User: The target is a STAS/SEC14 domain-containing protein from Thermodesulfobacteriota: MDNPRIEWIRKEGRRCLQFIFHGKFTETDARTAVEEWRQIIAAAPEEQIILIWNCLEMNDYDQQARTLWQNACKEMKNRIEVIWVITNSILIRMGASVISVFTSLKIKVVGSEKEIRI

The starting binder is a nanobody: QVQLVESGGGLVQPGGSLRLSCAASGSTRIVIARGWYRQAPGKQRELVAHITIFGDTRYADSVKGRFTISRDNAKNTVYLQMNSLKPEDTAVYYCNEGYAEFSGGVLTIDPDYQSWGQGTQVTVSS

This is the structural model for those sequences.
């Protein structure tokens, strides 16, 4: 079972790339997902993309997974308009803050999908 | 109004050490990171070191192993210990503080939400 599951969705008439995490996000998960993410970006038009990290079912992550994810964000930075993170977890909020600092990407954190404003 | 006050700069011989300090005051924003950038004559400002509120650090490759960033949260102060200084380290060093903003139920972490100090000169010359 893929973690995260990566899919295109539409919100407010805009196309968004959603990453749906569940359980523990491991180093193995990150390696696989980063490769899939690269391929999706390479196949997409060159405009910037709104990302949604749906972490409502996410409990935990490996530090190596966060590092791999962070490096992927930096690699693809020019293709990212903004990242929305959906979480009620202080742990996930902390991880997002670290990623934002190291990548200089804008990240917005909300408690539910309804709070995303596109 | 946020004030970032750098100190500890100066003239030092190659191989020497300096410790920079940056005290922050007046902020009501959510601080997520503090750090140091530098700008040498004729060059663009570059990251030297960051430390997040969770203790994660990042260093420029050119200073890794020689410089150490640290903090004292009780004093709202961040430090840069600079060892084994080289002429190439000559620059104006700027303290930096990055923020998050909570508004309308949304926590926004935006790299453009930053404050800068006025800078302190470090000169490494024989």
């Amino acid at each position: 079972m893929d973690n995260p599951r990566i899919e295109w969705i539409r919100k407010e008439g805009r196309r968004c790339l959603q990453f749906i995490f569940h359980g523990k996000f491991t180093e193995t998960d990150a390696r696989t997902a980063v490769e899939e993410w690269r391929q999706i970006i390479a196949a997409a038009p060159e405009e910037q993309i709104i990302l949604i990290w749906n972490c409502l079912e996410m409990n935990d992550y490996d530090q190596q997974a966060r590092t791999l994810w962070q490096n992927a964000c930096k690699e693809m930075k020019n293709r990212i308009e903004v990242i929305w993170v959906i979480t009620n977890s202080i742990l996930i909020r902390m991880g997002a803050s670290v990623i934002s600092v190291f990548t200089s990407l804008k990240i917005k954190v909300v408690g539910s999908e309804k709070e995303i404003r596109i | 109004q946020v004030q970032l006050v750098e100190s500890g700069g100066g003239l030092v011989q190659p191989g020497g050490s300096l410790r920079l300090s940056c005290a922050a005051s007046g902020s009501t924003r959510i601080v997520i990171a503090r750090g140091w950038y530098r700008q040498a004559p004729g060059k663009q400002r570059e990251l030297v070191a960051h430390i997040t509120i969770f203790g994660d650090t990042r260093y420029a490759d050119s200073v890794k192993g020689r410089f150490t960033i640290s903090r004292d949260n009780a004093k709202n102060t961040v430090y840069l210990q600079m060892n084994s200084l080289k002429p190439e380290d000559t620059a104006v060093y700027y303290c930096n503080e990055g923020y998050a903003e909570f508004s309308g139920g949304v926590l926004t972490i935006d790299p453009d939400y930053q404050s800068w100090g006025q800078g302190t000169q470090v000169t490494v010359s024989s």

Where do they meet?

Model: The binder's CDR1 and CDR2 loops rest on a target helix bearing M94, V98, V101 and F102. CDR3 pairs backbone to backbone with the target strand running from I107 to V110, beside the target's loop residue K106. Numbering is sequential along each chain, with no antibody scheme. All structures and binding outcomes here are computed predictions, not experimental observations.

User: The first step changes I to F at position 109 in CDR3. Binder I109 touches target S97 and S100 and makes a backbone hydrogen bond with target I107. Is binding tightened or loosened?

Model: Greatly tightened, by the look of the prediction. F109 keeps those contacts and adds packing against target A96, I107 and V109, so the ring probably fills the space between helix and strand better. This design becomes the reference, the best so far, on which further changes are made.

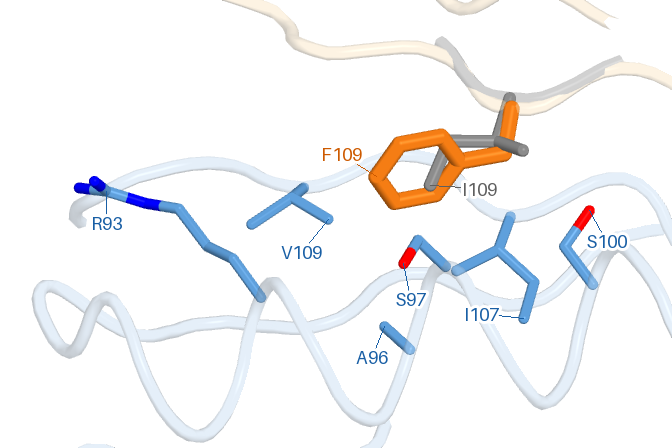
I to F at binder position 109, with the old side chain gray, the new one orange, and target residues including A96, I107 and V109 blue. The close-ups each come from a single predicted structure, whose polar contacts are dashed; a bond that most other predictions lack is treated as absent in the text.

User: Binder D110 in CDR3 lies against target K106 and forms a salt bridge with it. Should I expect D to Q at position 110 to leave binding intact, or change it?

Model: Expect a change, much for the worse. The model finds no reliable placement for the binder. Glutamine is uncharged, so losing the salt bridge is the likely cause.

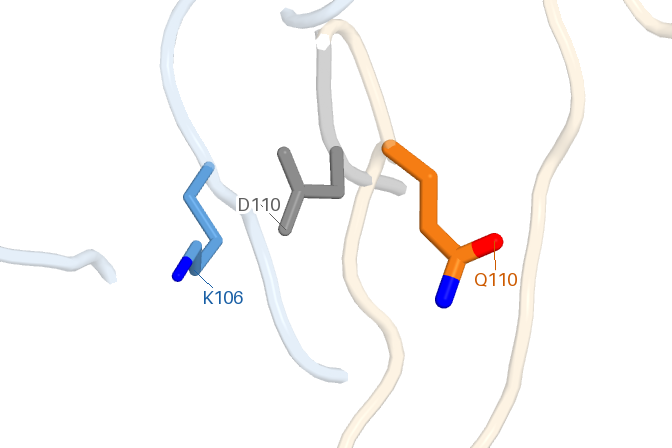
D to Q at binder position 110, overlaid on the reference pose beside target K106.

User: Binder A33 in CDR1 touches target V101, and binder F54 in CDR2 touches target M94. Do A to W at position 33 and F to W at position 54 render the binder less effective?

Model: Yes, less effective, as modelled. Each tryptophan meets the same partner as before, so the bulk seems to add nothing useful. The contacts don't reveal which change hurts.

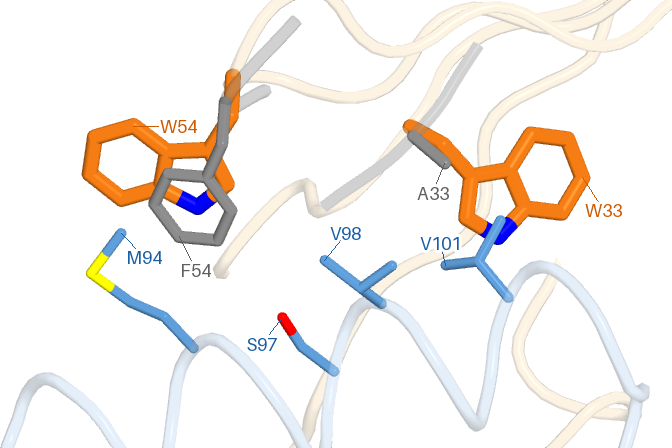
A to W at binder position 33 and F to W at 54, with target M94, S97, V98 and V101.

User: Binder L107 in CDR3 pairs its backbone with target V109, while binder F109 sits between helix and strand. With L to G at position 107 and F to M at position 109, is binding tightened or loosened?

Model: Sharply loosened, the prediction suggests, with no dependable pose. Glycine may make the paired segment too flexible, and methionine may fill the ring's space poorly, but their effects can't be separated.

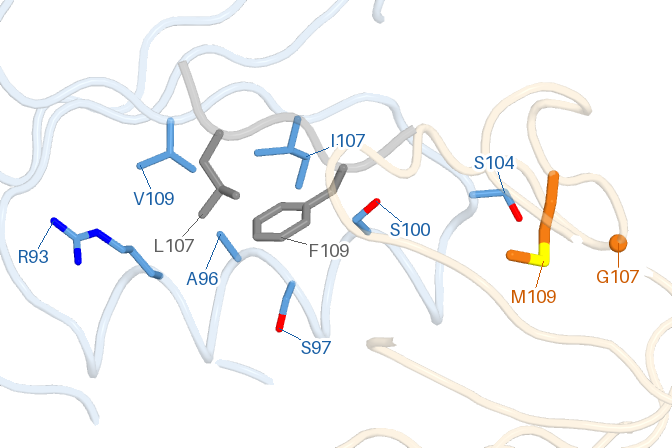
L to G at binder position 107 and F to M at 109, overlaid on the reference pose near target R93, S97, I107 and V109.

User: The ring of binder F109 contacts target A96, S97, S100, I107 and V109. Would Y in its place, F to Y at position 109, leave binding intact?

Model: No, predicted binding becomes far worse, and the binder's position is uncertain. Tyrosine adds only a hydroxyl, which suggests that this partly nonpolar pocket lacks either room or a hydrogen-bond partner for it.

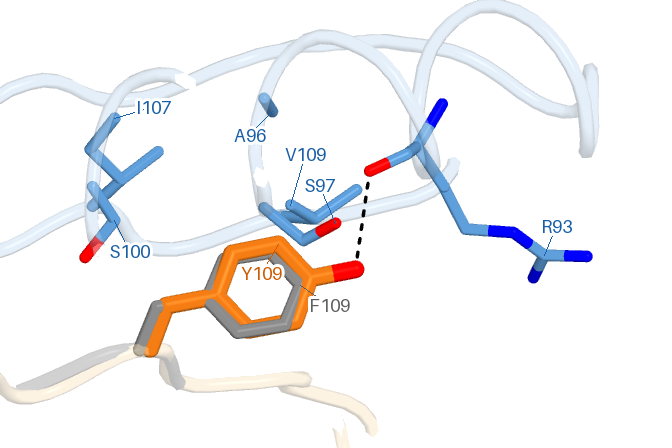
F to Y at binder position 109, among target A96, S97, S100, I107 and V109.

User: Take A to Y at position 33, which touches target V101, with F to V at position 109, in that same pocket. Is the binder less effective?

Model: Yes, far less effective in the model, which settles on no convincing complex. Valine probably underfills the pocket, and tyrosine may crowd the helix. Either could account for the loss.

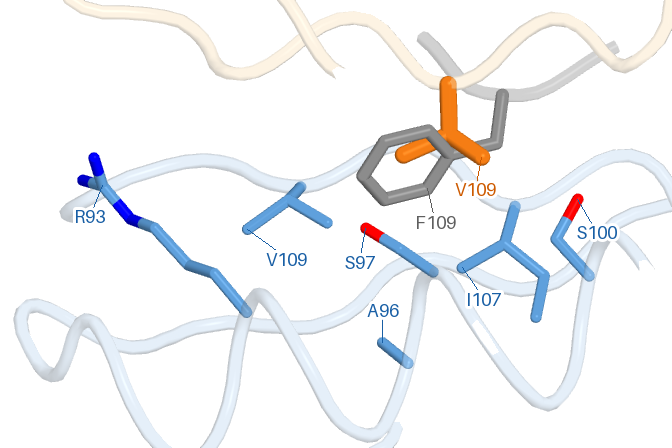
F to V at binder position 109, with target A96, S97, S100, I107 and V109.

User: Binder T57 in CDR2 only grazes target F102, while binder F109 occupies the pocket. With T to L at position 57 and F to L at position 109, does binding tighten or loosen?

Model: It is predicted to loosen greatly, leaving no trustworthy contacts to read. Leucine is nonpolar but may be a poor substitute for a flat ring, although the change at 57 could also contribute.

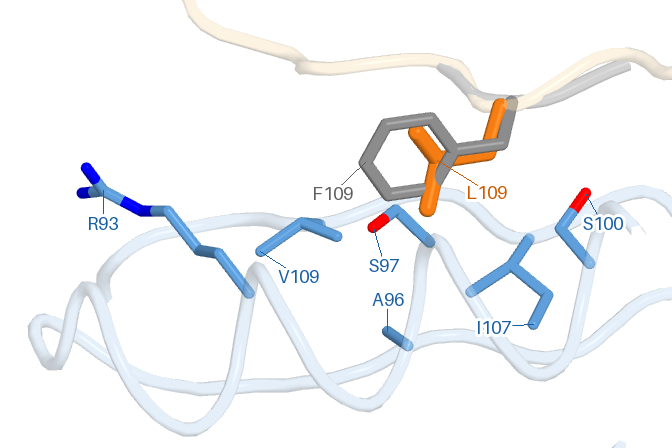
F to L at binder position 109, with target A96, S97, S100, I107 and V109.

User: Binder L107's steady contact is its backbone bond to target V109. Should I expect L to Q at position 107 to preserve binding, or change it?

Model: Change it, much for the worse, according to the model. No clear binding arrangement emerges. Glutamine could make the same backbone bond, so the side chain apparently matters, perhaps by supporting the loop's shape.

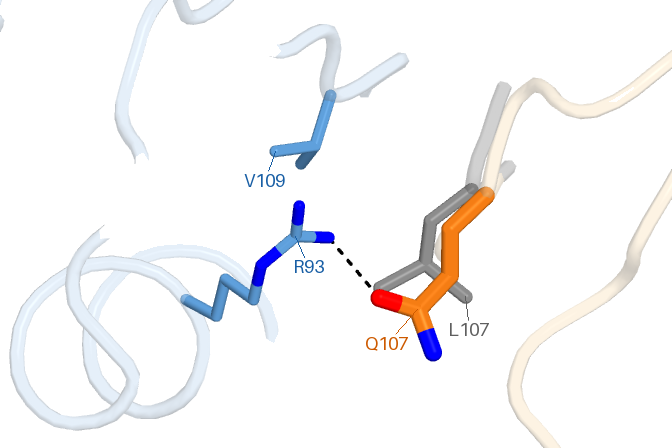
L to Q at binder position 107, near target R93 and V109.

User: Does D to E at position 110, where the binder forms its salt bridge with target K106, make it less effective?

Model: Yes, predicted binding is weaker. E110 keeps the salt bridge but loses the packing against target K106. The loss is smaller than with glutamine, suggesting that charge matters most and that aspartate's shorter reach fits better.

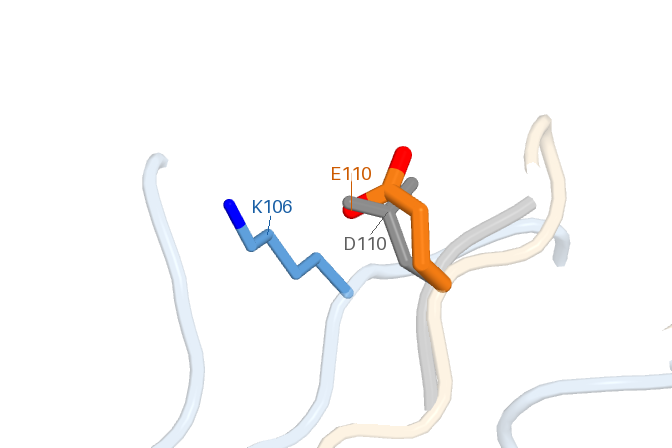
D to E at binder position 110, beside target K106.

User: Binder R58 in CDR2 rests on target F102, close to the like charge of target K74. With R to I at position 58, is binding tightened or loosened?

Model: Loosened, going by the prediction. I58 still touches target F102 and the charge repulsion is gone, so the contacts don't explain the decline.

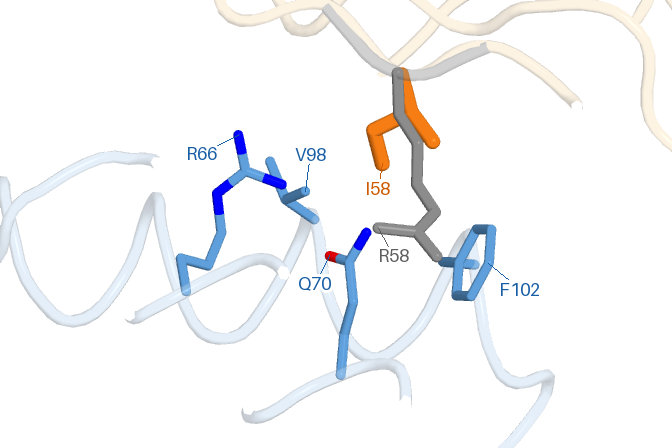
R to I at binder position 58, with the old binder overlaid on the new pose near target R66, Q70, V98 and F102.

User: Binder A33 touches target V101, and the backbone of binder G104 in CDR3 hydrogen-bonds to target R117. Should A to V at position 33 with G to K at position 104 leave binding intact, or change it?

Model: The predicted change is large and for the worse, with no well-defined pose. Lysine could distort the loop or repel target R117, and valine could crowd target V101. Neither is tested alone.

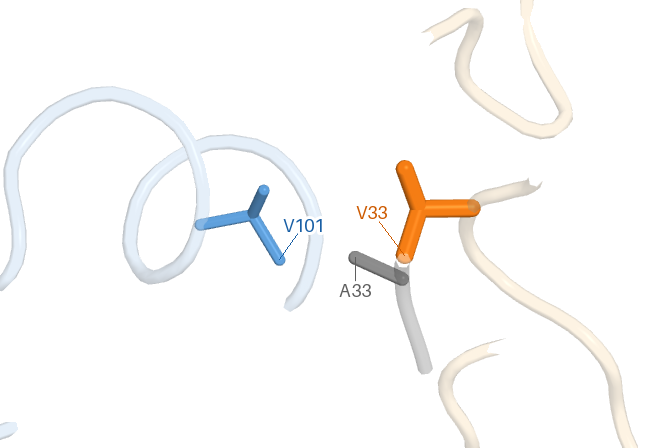
A to V at binder position 33, beside target V101.

User: Binder T52 and D56 in CDR2 both contact target F102, and D56 forms a salt bridge with target R66. Do T to I at position 52 and D to L at position 56 render the binder less effective?

Model: Yes, much less effective, as computed, and it can't be placed reliably. Removing the acid that pairs with target R66 is a plausible cause, though added bulk at 52 may share the blame.

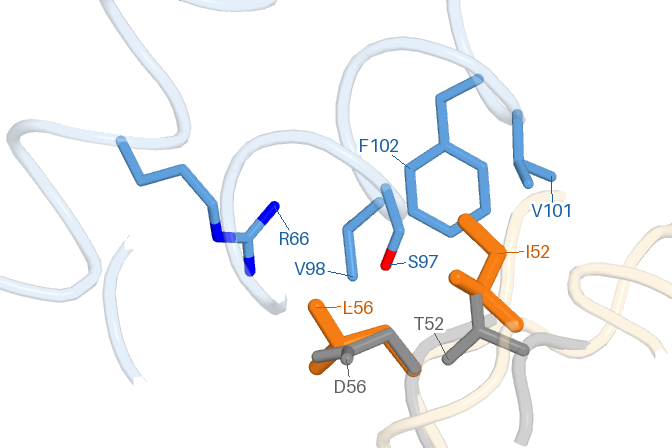
T to I at binder position 52 and D to L at 56, overlaid on the reference pose near target R66, V98 and F102.

User: With L to I at position 107, where the binder's backbone pairs with target V109, is binding tighter or looser?

Model: Far looser, by the model's account, even though the backbone bond survives. The contacts leave this unexplained. Since glutamine also fares badly, leucine's particular shape may matter more than nonpolar character alone.

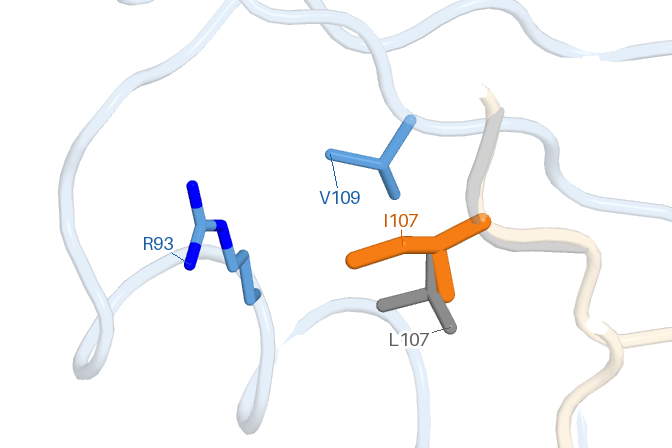
L to I at binder position 107, near target R93 and V109.

User: In CDR3, binder G98 has no lasting target contact, and binder T108 lies against target K108. Should I expect G to R at position 98 and T to I at position 108 to leave binding intact, or change it?

Model: Change it, for the better, the model predicts. Binder R98 reaches target V101, packing against it and hydrogen-bonding to its backbone, while binder I108 still touches target K108. The added reach may explain the gain, but neither change is isolated. Both join F109 in the new reference.

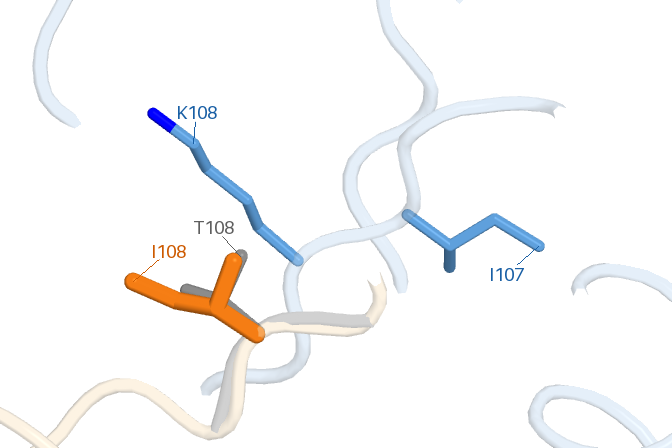
T to I at binder position 108, beside target I107 and K108.

User: Binder F54 leans on target M94. Does F to Y at position 54 make the binder less effective?

Model: No, about equally effective in the prediction. Y54 keeps that contact, so the hydroxyl seems tolerated here. Binder R98 gains a hydrogen bond to target S104 without clear benefit, and the reference keeps F54.

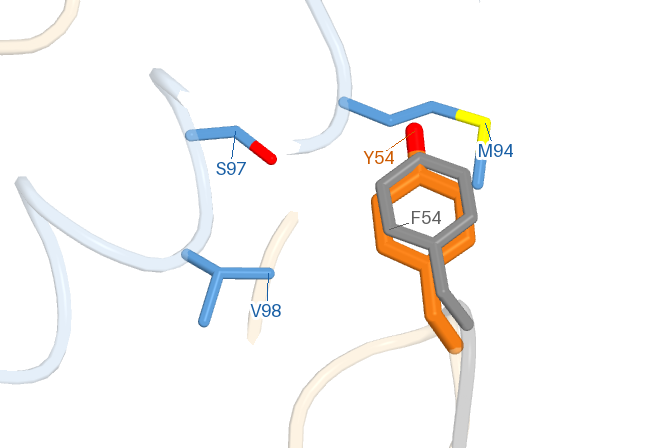
F to Y at binder position 54, with target M94, S97 and V98.

User: In this reference, binder R58 touches target F102 and hydrogen-bonds to its backbone, still near target K74. With R to V at position 58, is binding tightened or loosened?

Model: Seemingly neither, as modelled. V58 retains the packing but loses both the hydrogen bond and the repulsion, and binder T52 loses contact with target F102. These effects may cancel, though isoleucine's decline in the earlier reference suggests that shape or context matters too. R58 stays.

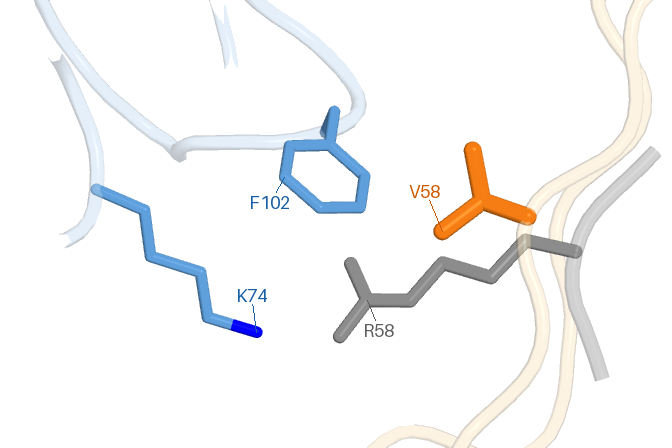
R to V at binder position 58, near target K74 and F102.

User: Binder R58 has those same contacts with target F102, and binder I108 touches target K108. Should R to N at position 58 with I to T at position 108 leave binding intact, or change it?

Model: Expect a change for the better. Binder N58 touches target F102 without a like charge near target K74, the restored binder T108 still meets target K108, and binder T52 gains contact with target V98. A small, neutral, polar residue may suit position 58, but the gain belongs to the pair. This becomes the reference.

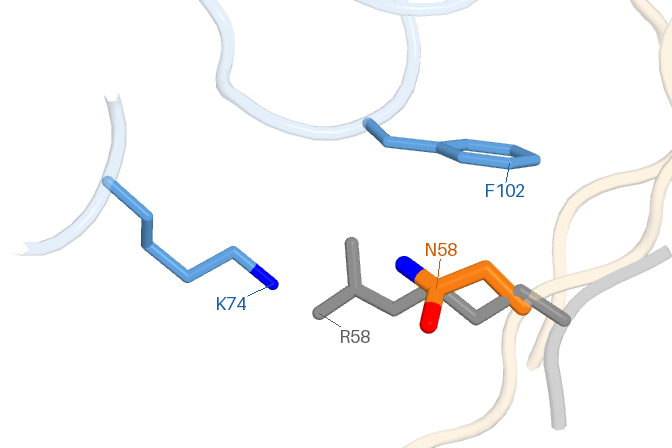
R to N at binder position 58, near target K74 and F102.

User: Which design comes out best overall?

Model: The one just reached: QVQLVESGGGLVQPGGSLRLSCAASGSTRIVIARGWYRQAPGKQRELVAHITIFGDTNYADSVKGRFTISRDNAKNTVYLQMNSLKPEDTAVYYCNERYAEFSGGVLTFDPDYQSWGQGTQVTVSS

It carries R to N at position 58, G to R at position 98 and I to F at position 109. Its predicted binding is far better than the start's, and its interface is modelled with confidence. Binder R98 shows no steady target contact in this complex, so its role remains uncertain.

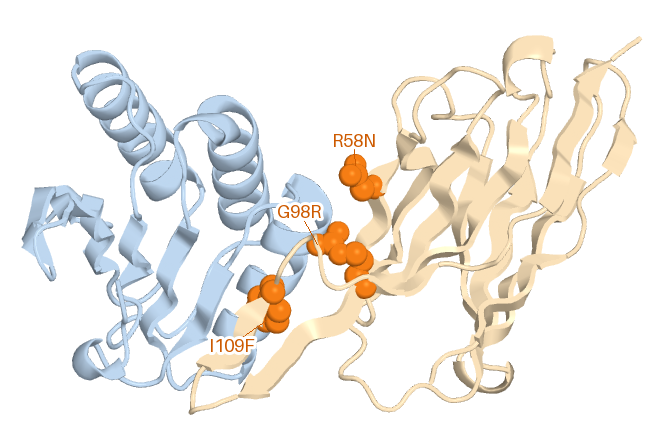
The whole final complex, with the target pale blue, the binder pale orange, and side chains that differ from the start as orange spheres.

User: What does this target want from a binder?

Model: Along the target strand, the predictions favor a CDR3 that pairs its backbone through binder positions 107 and 109, with leucine at 107 and phenylalanine at 109 filling the pocket beside the helix. Binder V106 and T108 lie against target K108, and a short acid at binder position 110 meets target K106.

On the helix, they favor binder I32, a small A33 and H50 around target V101, with an aromatic ring at binder position 54, phenylalanine or tyrosine, on target M94. Compact, polar binder residues T52, D56 and N58 surround target F102, with D56 also pairing with target R66.

They disfavor tyrosine at binder position 109, glutamine or isoleucine at 107, and neutralizing or lengthening D110. Larger residues at 33, nonaromatic ones at 109, lysine at 104 and nonpolar replacements at 52 and 56 also look risky, though that evidence comes mostly from paired changes.